A nanobody against a helical patch of YjcQ

The surface this nanobody covered was a short stretch near the N-terminus of the bacterial protein YjcQ, made of helical segments and a connecting loop. It mixed acidic and basic side chains with a few hydrophobic ones. Every structure and outcome here was computed, so the statements about binding are predictions rather than measurements.

The target sequence: MTKQEWKLLKEIREVKQLDPSDQSKYWNNKFEKATSEEDSNLREIFKSLEKNNYINVFWADNIPYTLTLTDKGQSYNYFREHLKSSVTAIIKWIFSILSN

The starting nanobody: QVQLVESGGGLVQAGGSLRLSCAASGLTFSTYSMGWFRQAPGKEREFVAAITRNGITLYADSVKGRFTISRDNSKNTQYLQMNSLKPEDTAVYYCAANLSNSLSRVSAYLYWGQGTQVTVSS

Computed backbone of the complex, before any changes:
């Protein structure tokens, strides 16, 4: 997951806590304010998050009308995954040394 | 005791700009969502903008693209930058504070300021 994708996933989590009508209003606000380039980039990030099973999105009127988080989307932590990878690499390095 | 004090209202020509401020005291500002509402004569109080404690912003359709809400937790203050003002924006503007997830509903707001008049002449 990229930093841009992680940033959007956190935004989706925060917005999901709002009342449903406010959620719809938020995404409409965001897409209406976006430049052509920002709009295209934002849509590509949504597509990537859905492809990798972090979210489900239903598009209506060219905005996210229904947006849900999967279990993976709710539980993912970018910094924990980077720490976990680093710890695993250190452990593997230690076992490599000890085996010799 | 909680106090919310609005400032920055006044008279401005159409197409002009104003910046409203709301200074808060007597509450833990960083834990509140903050909102702006307005009431024109003969109309009900309506949602303008809100900002969550985490910086998520929400706008009424009538003001999006023209108004920008912001907050500075170090000064216990929220702001409403109003650009491209129209006569239809003429109203008393109220600062409000909220702990719920309902940002656009008047009934969700616990504390209110006394209001500041904004008048936009054509």
């Amino acid at each position: 997951m990229t930093k841009q994708e992680w940033k959007l996933l956190k935004e989706i989590r925060e917005v999901k806590q709002l009342d449903p009508s406010d959620q719809s209003k938020y995404w409409n606000n965001k897409f209406e304010k976006a430049t052509s380039e920002e709009d295209s980039n934002l849509r590509e990030i949504f597509k990537s998050l859905e492809k990798n099973n972090y979210i489900n999105v239903f598009w209506a009127d060219n905005i996210p009308y229904t947006l849900t988080l999967t279990d993976k989307g709710q539980s993912y932590n970018y910094f924990r995954e980077h720490l976990k990878s680093s710890v695993t690499a250190i452990i593997k390095w230690i076992f490599s040394i000890l085996s010799n | 005791q909680v106090q919310l004090v609005e400032s920055g209202g006044g008279l401005v020509q159409a197409g002009g700009s104003l910046r409203l401020s709301c200074a808060a005291s007597g509450l833990t500002f960083s834990t509140y969502s903050m909102g702006w509402f307005r009431q024109a004569p003969g109309k009900e109080r309506e949602f303008v903008a809100a900002i969550t404690r985490n910086g998520i912003t929400l706008y009424a359709d009538s003001v999006k693209g023209r108004f920008t809400i912001s907050r500075d937790n170090s000064k216990n203050t929220q702001y409403l930058q109003m650009n491209s003002l129209k006569p239809e924006d003429t109203a008393v503007y109220y600062c409000a504070a909220n702990l719920s997830n309902s940002l656009s509903r008047v009934s969700a707001y616990l504390y209110w300021g006394q209001g500041t008049q904004v008048t936009v002449s054509s």

Residues are numbered sequentially along each chain, without an antibody numbering scheme. The nanobody's CDR2 lay across target residues E14 to N29, its CDR3 met Q17 to D22, and its framework K64 formed a salt bridge with the target's E32. All mutations were in the nanobody, each round building on the running best.

We begin in CDR3 with L103F. The leucine rested against the target's L18, and its backbone hydrogen-bonded to D22. The mutation likely disfavored complex formation, and severely. No reliable pose emerged, so we can only infer that the ring was too bulky for this spot.

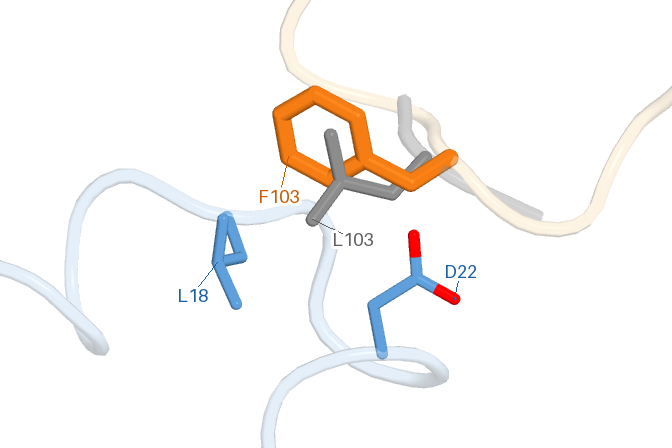
L103F beside target L18 and D22, with the old side chain gray, the new one orange and target residues blue. Each close-up shows one of several predicted models, with close polar atoms joined by dashes; the text counts only contacts that most of the models share.

Round two combined I56R and S104K. I56 sat against the target's E14, V15 and Y26, while S104 hydrogen-bonded to D22. The modeled complex suggested that the pair greatly loosened binding, and the nanobody could not be placed with confidence. Positive charges might seem natural near acidic residues, but these long side chains may not have fitted.

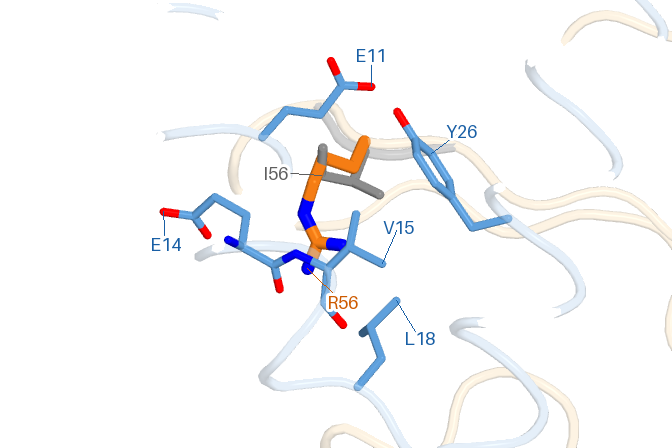
I56R laid onto the earlier pose, near target E14, V15 and Y26.

Next came T57I with N101D. T57 only grazed the target's Y26, whereas N101 touched Q17 and hydrogen-bonded to the backbones of Q17 and D19. This variant was predicted to bind less strongly than the running best. I57 remained peripheral, and D101 gained contact with L18 but lost the bond to Q17. Aspartate lacks asparagine's amide donor, a plausible cause, although neither mutation was tested alone.

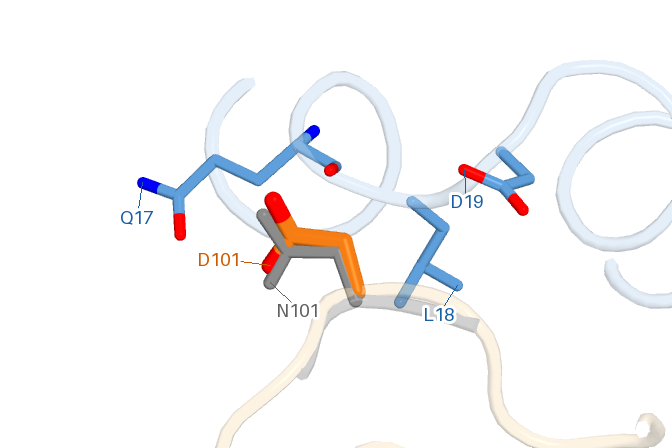
N101D with target Q17, L18 and D19.

Round four tried I56A, shortening the side chain that met the target's E14, V15 and Y26. In the model, it behaved as a compromised binder. Alanine reached only Y26, and a new hydrogen bond from the nanobody's T52 to E14 apparently did not repay the lost packing.

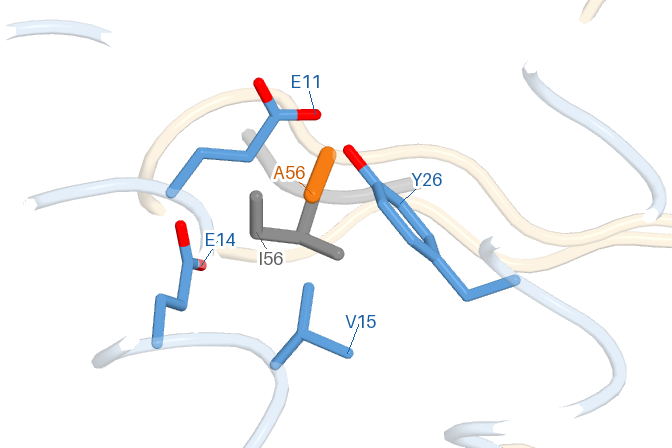
I56A with target E14, V15 and Y26.

Then came L58F and S102T. L58 nestled against the target's D22, K25 and Y26, and S102 hydrogen-bonded to D19. Together they likely disfavored complex formation by a wide margin. No dependable pose was found, and added bulk at either position could have been responsible.

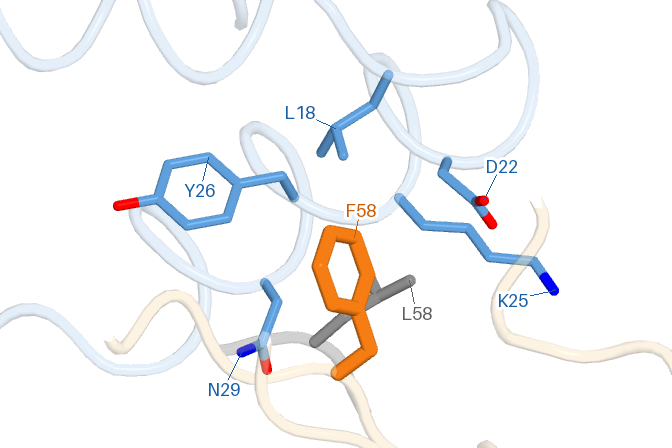
L58F among target D22, K25 and Y26.

Round six trimmed two leucines with L58V and L103A. The first contacted the target's D22, K25 and Y26, and the second L18 and D22. The modeled complex suggested looser binding than the running best. V58 lost Y26, A103 lost L18, and the nanobody's Y59 lost its backbone bond to N29. S104 gained a backbone bond to D22, but the thinner packing probably mattered more.

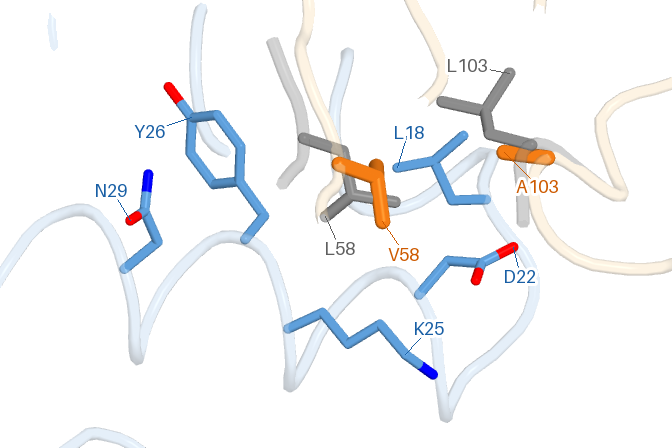
L58V and L103A with target L18, D22, K25 and Y26.

Y59S replaced a tyrosine that leaned on the target's N29 and hydrogen-bonded to it through the backbone. The variant was predicted to bind about as strongly as the running best, which remained the starting design. Serine kept the backbone bond, while packing against N29 disappeared, as did that of the nanobody's K64 against E32. The tyrosine ring seemed to have contributed little.

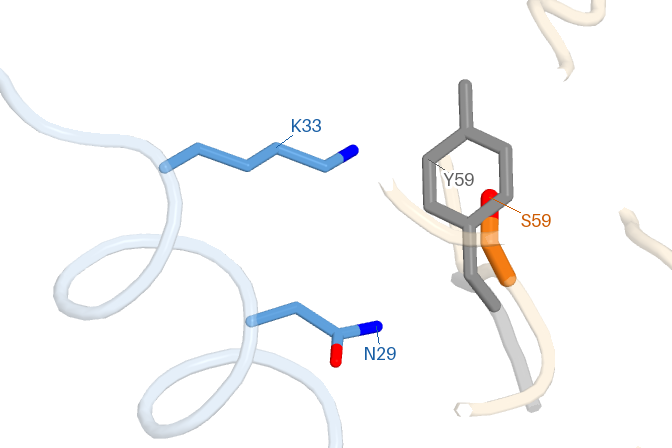
Y59S with target N29 and K33.

Round eight changed that same tyrosine beside the target's N29, this time as Y59W. In the model, it behaved as an improved binder, and it became the running best. Tryptophan preserved both interactions with N29 and also reached K33. Its broader ring probably helped by covering part of that lysine, even though the nanobody's D61 now lay near the like-charged E32.

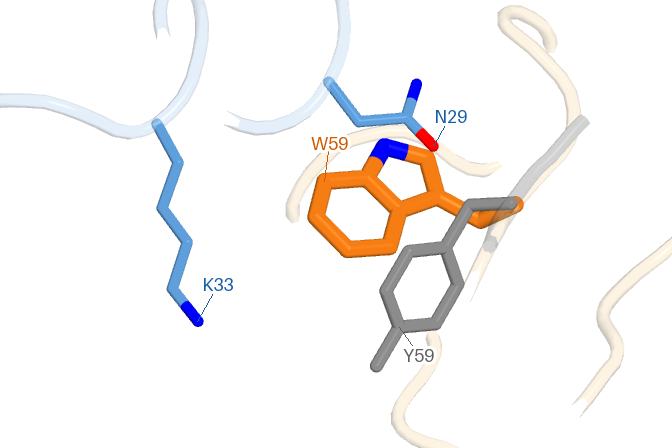
Y59W with target N29 and K33.

With W59 in place, round nine introduced I56L and L103V. I56 lay against the target's E14, V15 and Y26, while L103 touched L18 and bonded to D22 through its backbone. The pair likely favored complex formation, and both were carried forward. L56 kept the same partners. V103 retained the backbone bond but lay against D22 instead of L18, and the nanobody's framework F47 met K25. The fit may have been snugger, though neither mutation could be credited separately.

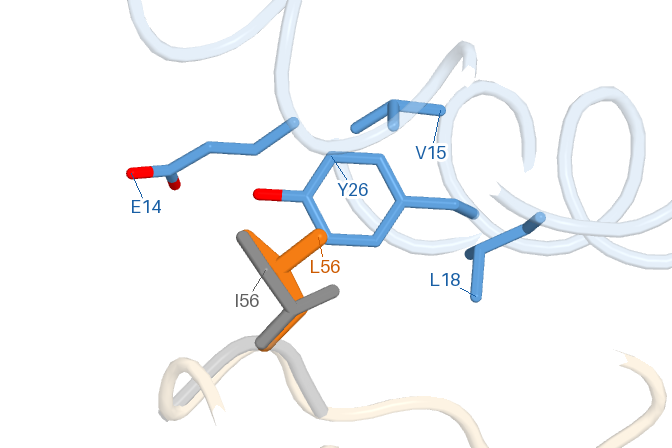
I56L with target E14, V15, L18 and Y26.

L58K then put a positive charge where leucine met the target's D22, K25 and Y26. The modeling suggested much looser binding than the running best and gave no trustworthy pose. Although D22 offered an opposite charge, lysine may have been repelled by K25 or been costly to bury.

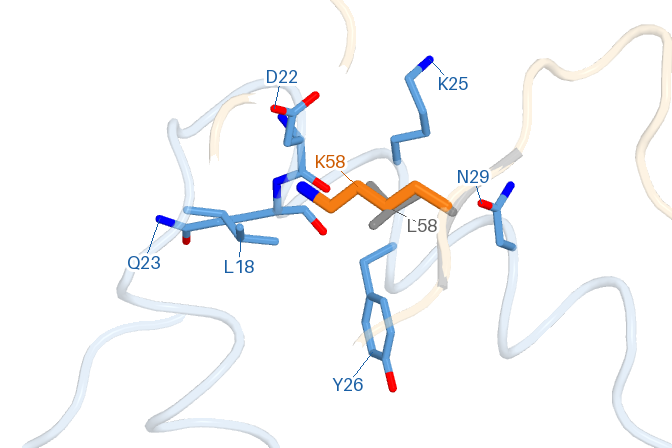
L58K laid onto the earlier pose, near target D22, K25 and Y26.

Round eleven paired W59T with V103Y. W59 contacted the target's N29 and K33, and V103 contacted D22. The variant was predicted to bind far less strongly, and its placement was uncertain. Since serine had been tolerated at 59 and phenylalanine had not at 103, the new aromatic ring was the likelier culprit.

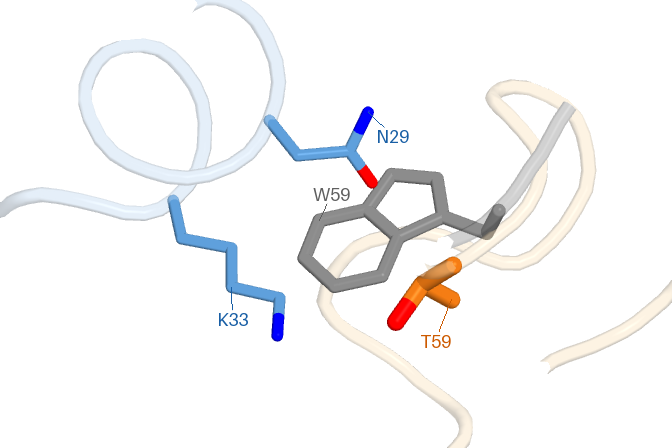
W59T with target N29 and K33.

L58N swapped the leucine against the target's D22, K25 and Y26 for a polar residue of similar size. In the model, it behaved as a badly compromised binder. Asparagine hydrogen-bonded to the backbones of D22 and Y26 and still touched K25 and Y26, while the nanobody's F47 lost K25. The new hydrogen bonds apparently could not replace a well-fitted hydrophobic side chain.

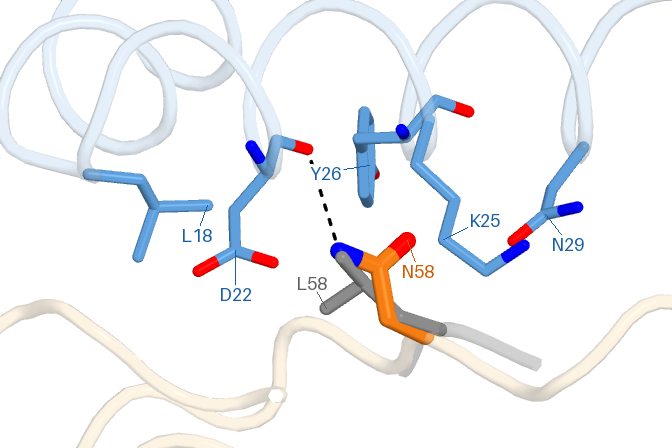
L58N with target D22, K25 and Y26.

Next were T57D and S102R. T57 had been at the fringe of the target's Y26, and S102 by now simply rested against D19. The pair likely disfavored complex formation strongly. Without a credible pose, the contacts offered no explanation, and either new charge or the length of arginine could have been at fault.

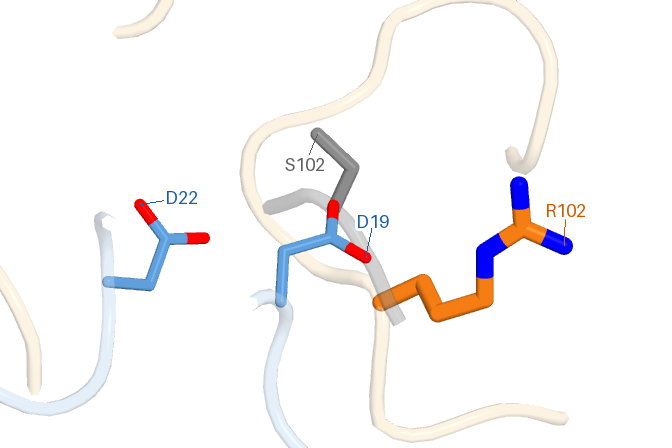
S102R near target D19 and D22.

Round fourteen tested S104D alone, at the serine that hydrogen-bonded to the target's D22. The modeled complex suggested that it greatly loosened binding. Aspartate touched K25 and formed a salt bridge with it, but sat close to D22, and the nanobody's V103 lost its packing there. Trading a hydrogen bond for charge repulsion probably outweighed the salt bridge.

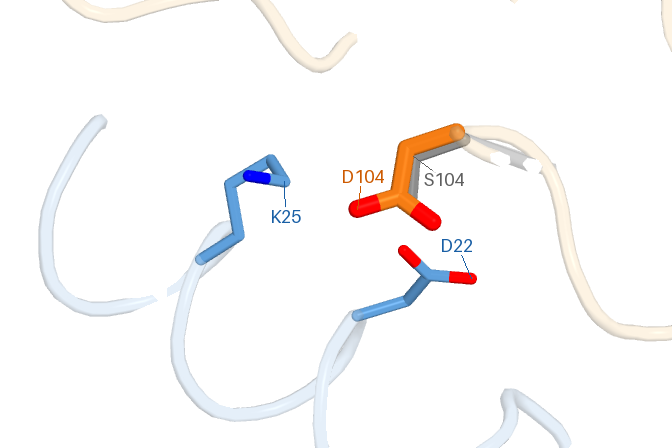
S104D with target D22 and K25.

S102N and S104L followed, replacing the serines that touched the target's D19 and bonded to D22, respectively. This variant was predicted to bind less strongly than the running best. N102 added a hydrogen bond to D19, L104 lay against D22 and K25, and the nanobody's D61 formed a salt bridge with K25. However, the serine's bond to D22 was gone, the nanobody's L58 and V103 lost packing against D22, and F47 lost K25. The larger leucine may have pushed its neighbors away.

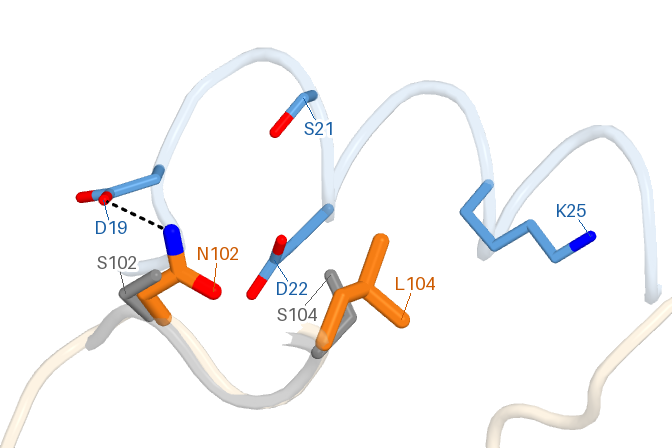
S102N and S104L with target D19, D22 and K25.

Round sixteen combined L56F with S104L, changing the leucine against the target's E14, V15 and Y26 and the serine bonded to D22. In the model, it behaved as a severely compromised binder, with no convincing pose. S104L had kept a pose in its earlier pairing, so the ring at 56 may have added crowding, although this was not isolated.

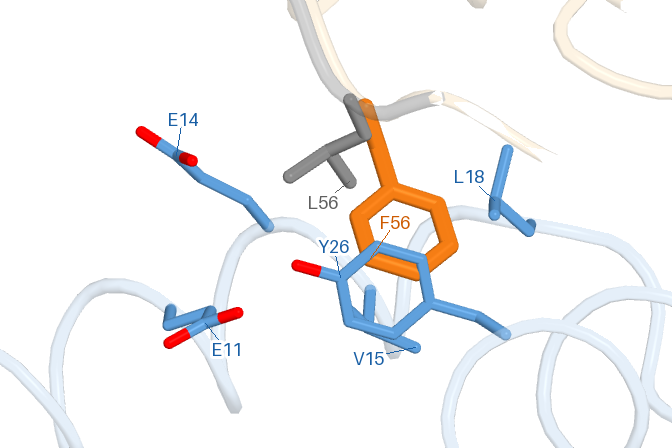
L56F laid onto the earlier pose, near target E14, V15 and Y26.

The best design overall came from round nine and carried I56L, Y59W and L103V. It was predicted to bind far better than the start, though its modeled interface was only moderately confident.

The final nanobody: QVQLVESGGGLVQAGGSLRLSCAASGLTFSTYSMGWFRQAPGKEREFVAAITRNGLTLWADSVKGRFTISRDNSKNTQYLQMNSLKPEDTAVYYCAANLSNSVSRVSAYLYWGQGTQVTVSS

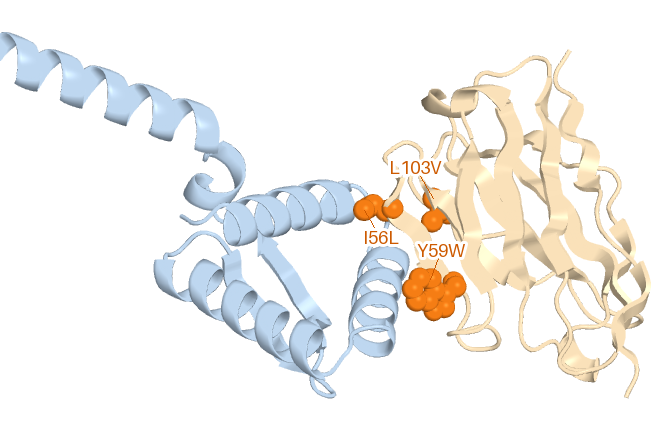
The final complex, with the target pale blue, the nanobody pale orange and side chains that differ from the start as orange spheres.

So what did this target want? The predictions favored medium-sized aliphatic side chains on the nanobody: leucine at 56 against the target's E14, V15 and Y26, leucine at 58 against D22, K25 and Y26, and valine at 103 against D22, with the choices at 56 and 103 supported only as a pair. At 59 they favored tryptophan, which reached K33 while keeping the backbone bond to N29. In CDR3 they favored retaining N101 for its bonds to the target's loop region, S104 for its bond to D22, and, less certainly, the small S102 beside D19.

The predictions argued against alanine at 56, lysine or asparagine at 58, an aromatic ring at 103 and an acid at 104, and more tentatively against rings at 56 and 58. Although the patch was rich in charges, every variant that introduced a charged residue fared worse. The modeled surface rewarded close fit and preserved hydrogen bonds over added charge.